# Tuning a minibinder against a ribonuclease P protein

The target is the protein component of ribonuclease P, the enzyme that trims precursor tRNAs, from a member of the Patescibacteria group. The binding site spreads over strands, helices and loops, and mixes exposed leucines with acidic and basic side chains.

Target sequence, which may be one domain of the protein: MLTRVNRLTGTGNFDRVKEEGSLFQSESFAIAILLREDEEPSRFGFIVSNKISKRANIRNKIKRILREAVKANLPELKSGFDVIFLVKKVALARQTKDIMNEVSVVFKKADLFK

Starting binder, a helical design of 94 residues: SEELRELFARLKQRAIRAARRKAESGGEAARRAYRYARLMLSGLSYEEAEREARRRGLSLEELIARRVERYMEGALSEEYRGALEELEEEEEED

Co-folded model of the target and the binder:
């Protein structure tokens, strides 16, 4: 669902955002955000640790929900950011609607909206 | 203004990066202080920073530098010890 230009790729990019990005907390996840030096589209990555669930289909389901939430907000989001979702175990017990609402709220806290 | 918000974000980014580099050459206490300072800076909003900077007659850059200094020094006090333990638990999930 998320187009290729909006996907964060590369181990180095992930590591930099994880370690140097600004952190914003929500109940189901945290996000780490790094503002790049260019004005290209913002890029999003999703980390769901095996500690959250050993079952790949469950981890992929959570990633899909988050991708849909990003897509829903994308027209209203600023360019030039690299963003990583760091999923918490609580996400397993949350409804899709609640997770999607959390994404919108945290994006506002992080000043990602135009 | 959007330009000032972007400047603020870049200044915070630079401060976090600099703090990380300094902590890389330090021991475990320095790395914990860095993680605390990063979380505290992350929670500093543009509106709060601009208001405080204006009140104190500081630039945004000067305000951020003083906040980093305060957070790094405060990370070792008992007042912040519980907060540091919570931060370490969350980062272990990564």
């Amino acid at each position: 669902m998320l187009t290729r230009v909006n996907r964060l790729t590369g181990t180095g990019n992930f590591d930099r955002v994880k370690e140097e990005g600004s952190l914003f907390q929500s109940e189901s996840f945290a996000i780490a955000i790094l503002l790049r030096e260019d004005e290209e589209p913002s890029r999003f990555g999703f980390i769901v640790s095996n500690k959250i669930s050993k079952r790949a289909n469950i981890r992929n389901k959570i990633k899909r929900i988050l991708r849909e939430a990003v897509k829903a907000n994308l027209p209203e989001l600023k360019s030039g950011f690299d963003v990583i979702f760091l999923v918490k175990k609580v996400a397993l017990a949350r409804q899709t609607k609640d997770i999607m609402n959390e994404v919108s709220v945290v994006f506002k806290k992080a000043d990602l909206f135009k | 203004s959007e330009e000032l918000r972007e400047l603020f974000a870049r200044l915070k980014q630079r401060a976090i990066r600099a703090a990380r580099r300094k902590a890389e050459s330090g021991g475990e206490a320095a790395r914990r202080a860095y993680r605390y300072a990063r979380l505290m800076l992350s929670g500093l909003s543009y509106e709060e920073a601009e208001r405080e900077a204006r009140r104190r007659g500081l630039s945004l850059e000067e305000l951020i530098a003083r906040r980093v200094e305060r957070y790094m020094e405060g990370a070792l006090s008992e007042e912040y010890r519980g907060a540091l333990e919570e931060l370490e638990e969350e980062e272990e999930e990564d």

All structures and binding effects here come from computation, not measurement. Each variant is made from the best design so far, called the reference, and compared with it.

## Helices 1 and 2

The first variant combines Arg38Lys, Ser42Ala and Glu91Gln. Binder Arg38 hydrogen-bonds to the backbone of target Val17, Lys18, Glu19 and Gly21, binder Ser42 bonds to the backbone of target Leu23, and binder Glu91 has no lasting contact. Predicted status: affinity diminished. The variant cannot be placed reliably on the target. Lysine offers fewer hydrogen-bond donors than arginine and alanine lacks a hydroxyl, so lost backbone bonds are a plausible cause.

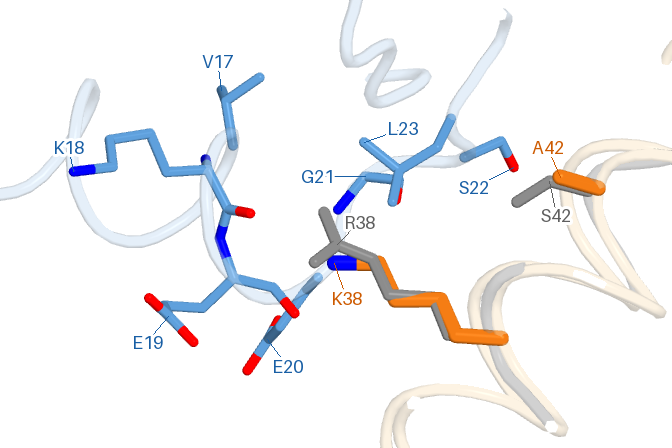
Arg38Lys and Ser42Ala overlaid on the reference pose near target Val17 through Leu23, with old side chains gray, new ones orange and target residues blue. Dashes in these pictures mark polar contacts in a single prediction; the text counts only contacts that most of the models share.

Next come Glu6Arg and Gly43Glu. Binder Glu6 rests against target Leu35, while Gly43 has no partner. This mutant should bind far more avidly, according to the model, and becomes the reference. Arg6 stays on target Leu35 and adds a hydrogen bond to the backbone of target Ser79, and Glu43 grazes target Leu23. Binder Arg20 also gains a salt bridge to target Glu19. Arginine probably suits the nearby acidic target loop, though either mutation could contribute.

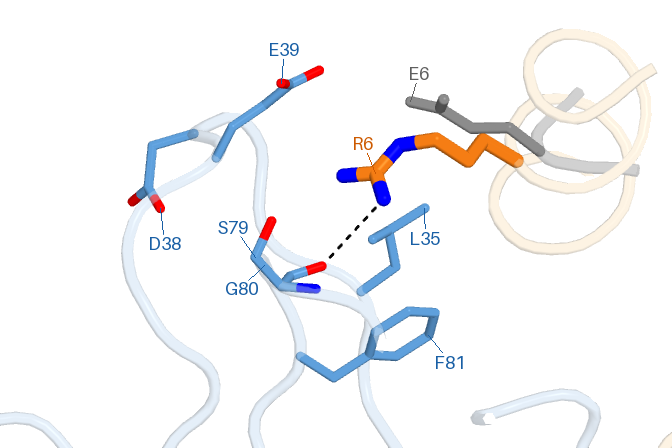
Glu6Arg with target Leu35, Asp38, Glu39 and Ser79.

## Helix 5 and the rim of the interface

Glu91Leu replaces a helix 5 glutamate that makes no consistent contact. On this prediction, it would make binding stronger, and it is carried forward. Leu91 lightly touches target Lys18 and Leu86, suggesting that a nonpolar side chain suits the surface formed by their hydrocarbon portions.

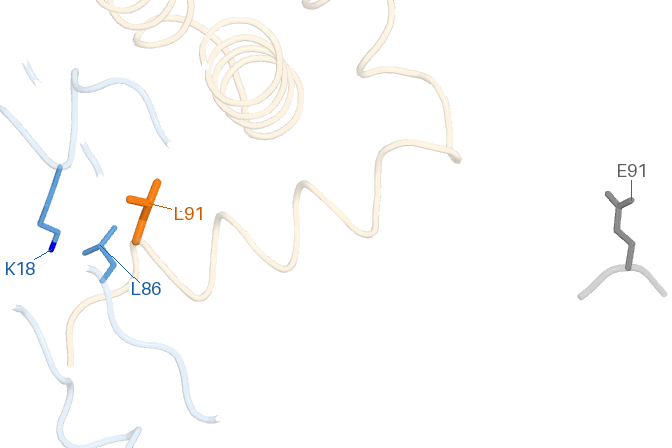
Glu91Leu near target Lys18 and Leu86, with the old binder overlaid on the new pose.

Glu2Trp, Arg21Asn and Leu91Glu come together. Binder Glu2 forms a salt bridge with target Lys78, Arg21 has no partner, and Leu91 makes the light contacts just described. Their predicted effect is to weaken binding. Trp2 lies against target Lys78 without pairing charges, Glu91 loses contact, and binder Arg6 gives up its backbone bond. Undoing Glu91Leu probably explains part of the loss.

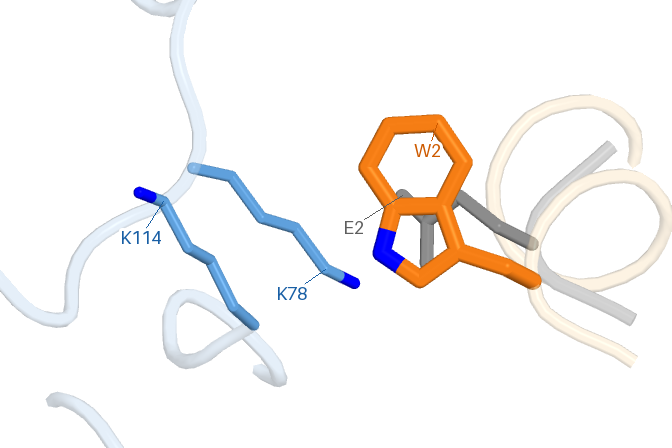
Glu2Trp with target Lys78 and Lys114.

Arg56Gln alters a helix 3 residue that does not engage the target. Modeling suggests that the binder roughly retains its affinity, and the reference stays. Gln56 finds no partner either, which fits the result.

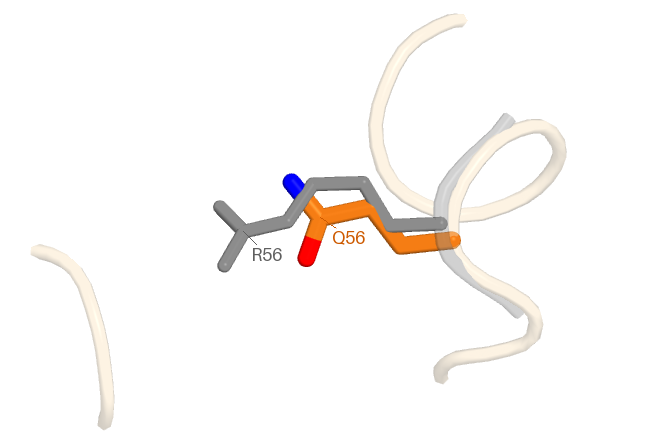
Arg56Gln, with no target residue near enough to draw.

## Helix 2 and a binder loop

Arg38Val and Leu39Arg change neighboring residues. In the reference, Arg38 bonds to the backbone of target Lys18 and Gly21, and Leu39 brushes target Gln25. For this pair, the computed verdict is strongly unfavorable. No dependable binding pose emerges. Valine cannot reproduce arginine's reach or hydrogen bonds, but the new charge beside it may also be responsible.

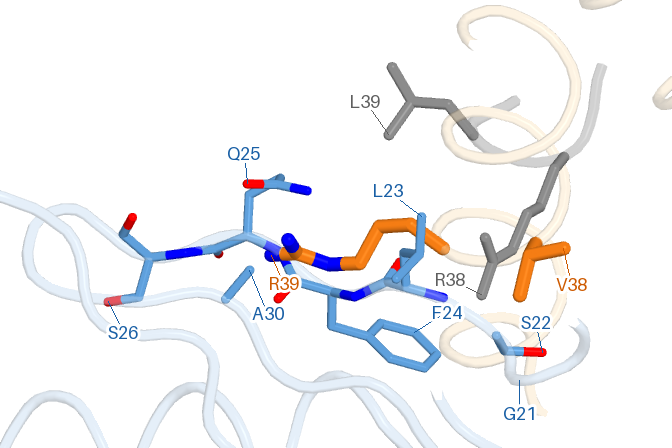
Arg38Val and Leu39Arg overlaid on the reference pose near target Gly21 through Ser26.

Gly74Met adds a side chain to a loop glycine outside the interface. Predicted status: affinity diminished. Met74 makes no regular contact, and binder Leu91 gains one with target Leu23, so the contacts do not explain the loss. The loop may need glycine's flexibility.

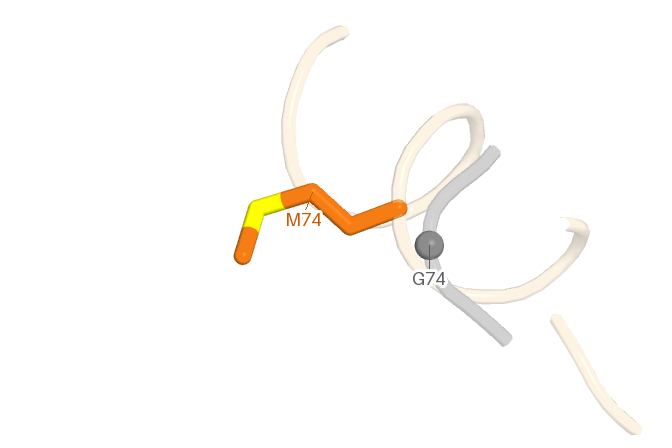
Gly74Met, with no target residue near enough to draw.

## The charged face of helix 1

Arg17Tyr and Arg20Tyr replace arginines that both form salt bridges with target Glu20, with Arg20 also reaching target Glu19. This mutant is expected to bind far less avidly. Tyr17 still leans on target Glu20 and Tyr20 skims target Glu19, but the salt bridges are gone. This acidic patch appears to prefer positive charge to aromatic bulk.

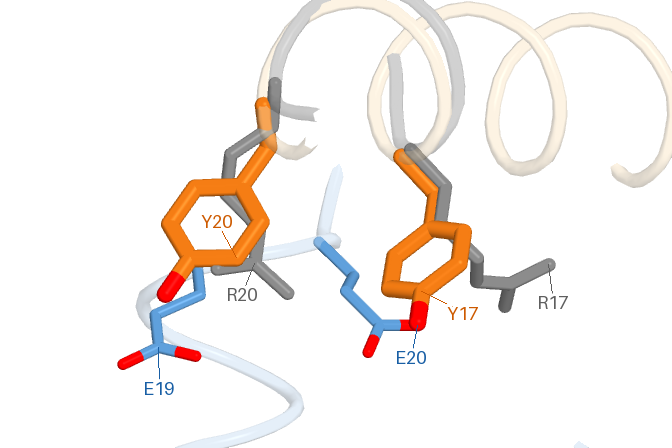
Arg17Tyr and Arg20Tyr with target Glu19 and Glu20.

Glu2Ser and Glu43Val change the partner of target Lys78 and a glutamate with no lasting contact in the reference. On this prediction, they would make binding much weaker. Neither new residue holds on to the target. Serine may be too short to reach the lysine, although valine, which fits helices poorly, could share the blame.

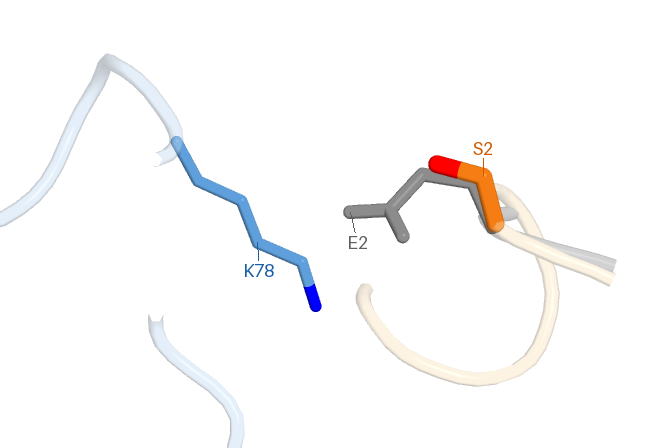
Glu2Ser with target Lys78.

Arg5Tyr, Arg10Trp and Arg17Tyr replace residues that respectively pair with target Asp111, rest on target Leu35 and pair with target Glu20. Their modeled effect is to weaken binding greatly. Tyr5 and Trp10 only graze their partners, Tyr17 keeps contact without a salt bridge, and binder Arg20 loses its bridge to target Glu19. Lost charge pairing is again the likely reason.

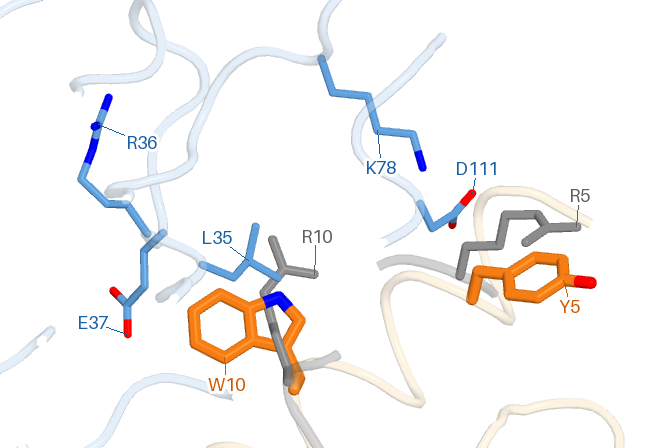
Arg5Tyr and Arg10Trp with target Leu35, Glu37 and Asp111.

## Around target Leu23 and Gln25

Leu60Phe and Leu87Ala alter a helix 4 leucine with no target partner and a helix 5 leucine lying against target Leu23. Modeling suggests that the binder keeps about the same affinity, so the reference stands. Neither replacement contacts the target steadily, which implies that the Leu87 contact is dispensable.

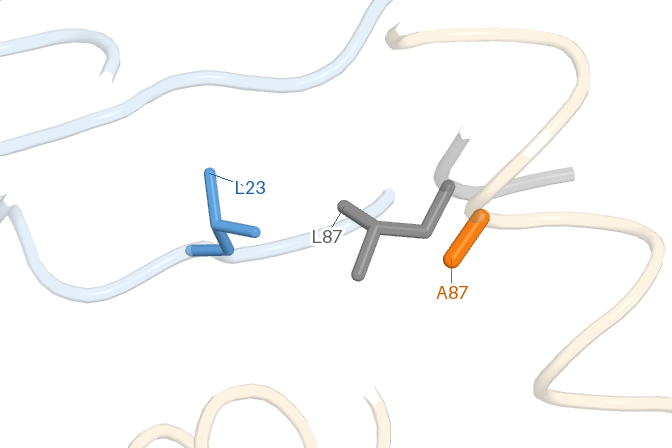
Leu87Ala with target Leu23.

Leu39Arg now appears alone, replacing the leucine that brushes target Gln25. Here the predicted verdict is strongly unfavorable. The binder adopts a different pose, in which Arg39 meets target Leu35, bonds to the backbone of target Arg36 and pairs with target Glu37. Arginine may fit the original arrangement poorly, and attractive new contacts can mislead when the whole binder has moved.

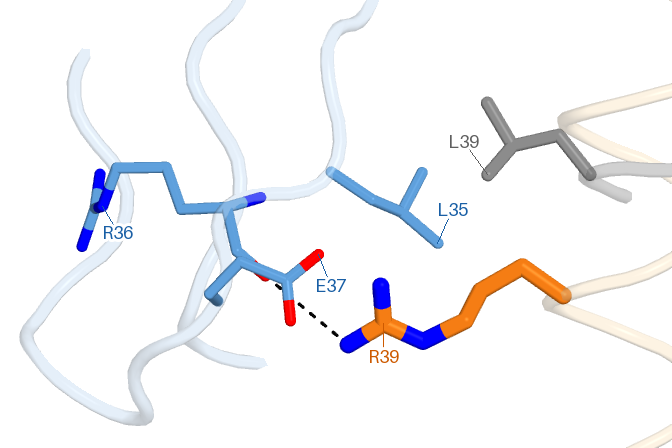
Leu39Arg near target Leu35, Arg36 and Glu37, with the old binder overlaid on the new pose.

Glu2Lys, Ser42Ala and Glu43Lys follow. Binder Glu2 pairs with target Lys78, Ser42 sits against target Ser22 and bonds to the backbone of target Leu23, and Glu43 is unpartnered. Computed status: affinity sharply diminished. The model settles on no trustworthy pose. Repulsion from target Lys78 and the missing serine hydroxyl are both plausible causes.

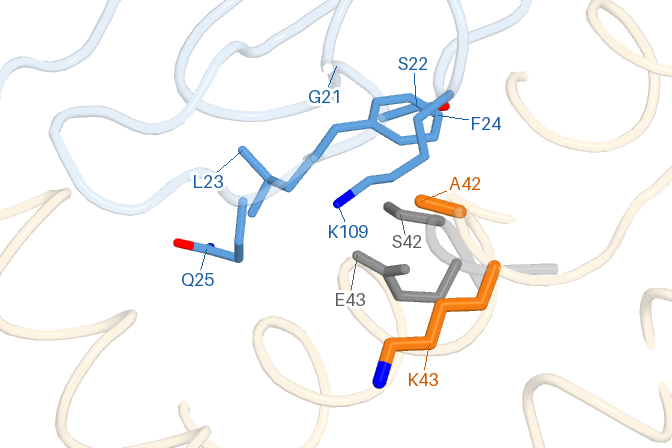
Ser42Ala and Glu43Lys with target Gly21 through Gln25 and Lys109.

## The ends of the binder and the neighboring helices

Phe8Leu and Glu90Leu change a helix 1 residue without target contact and a helix 5 glutamate paired with target Lys88. This mutant should bind more avidly in the model, and it becomes the reference. Leu90 nestles against target Leu86 and Lys88, Leu8 stays out of contact, and binder Ala9 now meets target Leu35. Nonpolar packing may outweigh the lost salt bridge, though Leu8 could help indirectly.

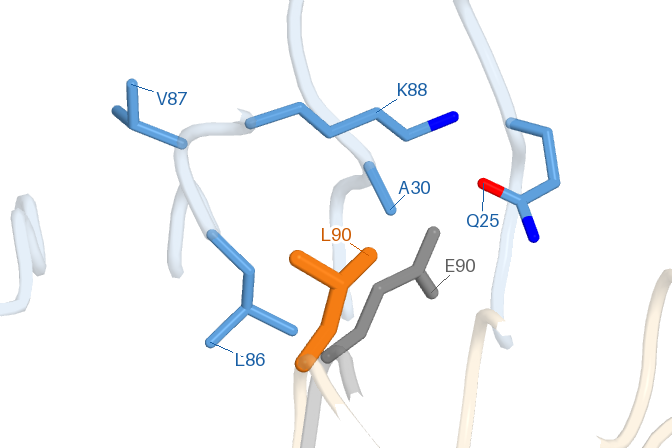
Glu90Leu with target Gln25, Ala30, Leu86 and Lys88.

Glu2Gln, Ala83Glu and Asp94Arg come together. Binder Glu2 pairs with target Lys78, Ala83 skims target Gln25, and Asp94 bonds to target Ser49 and touches target Lys51. On this prediction, they would make binding stronger, and all are kept. Gln2 hydrogen-bonds to target Lys78, Glu83 settles against target Gln25, and Arg94 forms a salt bridge with target Asp15 despite the like charge of target Lys18 nearby. Binder Glu93 gains bonds to target Lys18 and Ser49, while some contacts elsewhere lapse, including the backbone bond from binder Arg6. A better anchored tail may explain the gain, but no mutation is isolated.

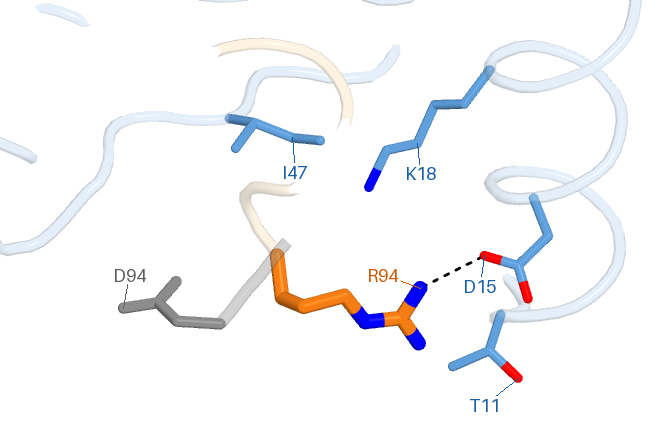
Asp94Arg near target Asp15 and Lys18, with the old binder overlaid on the new pose.

Glu93Asp shortens the tail residue that bonds to target Lys18 and Ser49 and pairs with target Lys51. Its predicted effect is to leave binding about as it is, and Glu93 stays. Asp93 loses the hydrogen bond to target Ser49 but keeps the backbone bond and salt bridge, so charge seems to matter more than length.

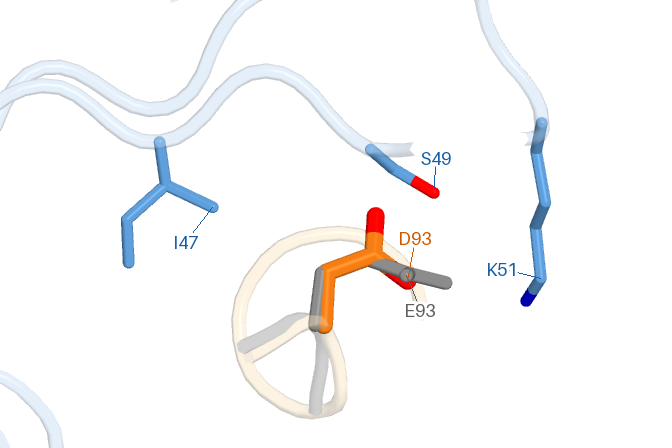
Glu93Asp with target Ile47, Ser49 and Lys51.

Leu39Arg and Arg81Glu change residues that have no lasting target contact in this reference. Modeling suggests that the binder loses affinity. Neither new side chain finds a partner, yet binder Arg38 loses its bond to target Val17, and binder Glu83 and Glu86 lose their packing against target Gln25 and Lys88, respectively. The effect looks indirect and agrees with the other Leu39Arg variants.

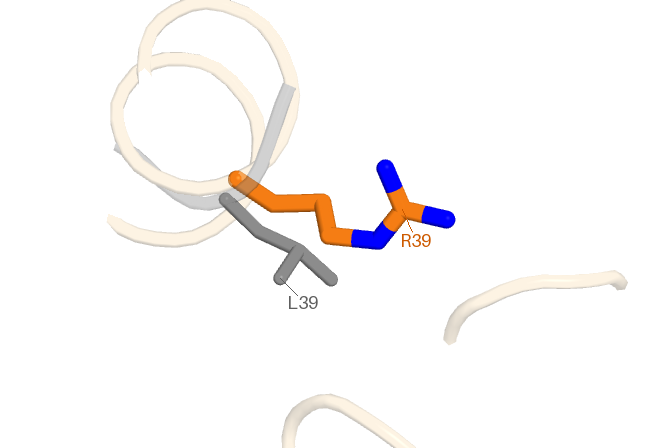
Leu39Arg, with no target residue near enough to draw.

## The whole interface

The best design carries Glu2Gln, Glu6Arg, Phe8Leu, Gly43Glu, Ala83Glu, Glu90Leu, Glu91Leu and Asp94Arg. It is predicted to bind far better than the starting binder, with a confidently modeled interface.

Its sequence: SQELRRLLARLKQRAIRAARRKAESGGEAARRAYRYARLMLSELSYEEAEREARRRGLSLEELIARRVERYMEGALSEEYRGELEELEELLEER

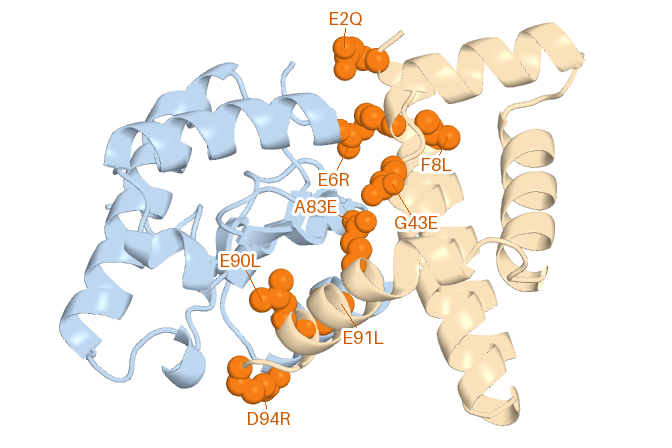
The whole complex, with the target pale blue, the binder pale orange and side chains that differ from the start as orange spheres.

The predictions favor arginines at binder positions 5, 6, 10, 17 and 20, facing target Asp111, Glu39, Glu37, Glu20 and Glu19, respectively. Among them, binder Gln13, never varied, bonds to the backbone of target Leu35. Position 2 appears to suit glutamine or glutamate, either of which can bond to target Lys78. On helix 2, the models favor keeping Arg38 and Ser42 to grip the target backbone, although neither is changed alone.

At the binder's other end, they favor leucine at 91 and probably 90, against target Leu86, followed by an acidic residue at 93 for target Lys51 and possibly arginine at 94 for target Asp15. They argue against aromatic replacements for the helix 1 arginines, arginine at 39 and methionine in place of Gly74.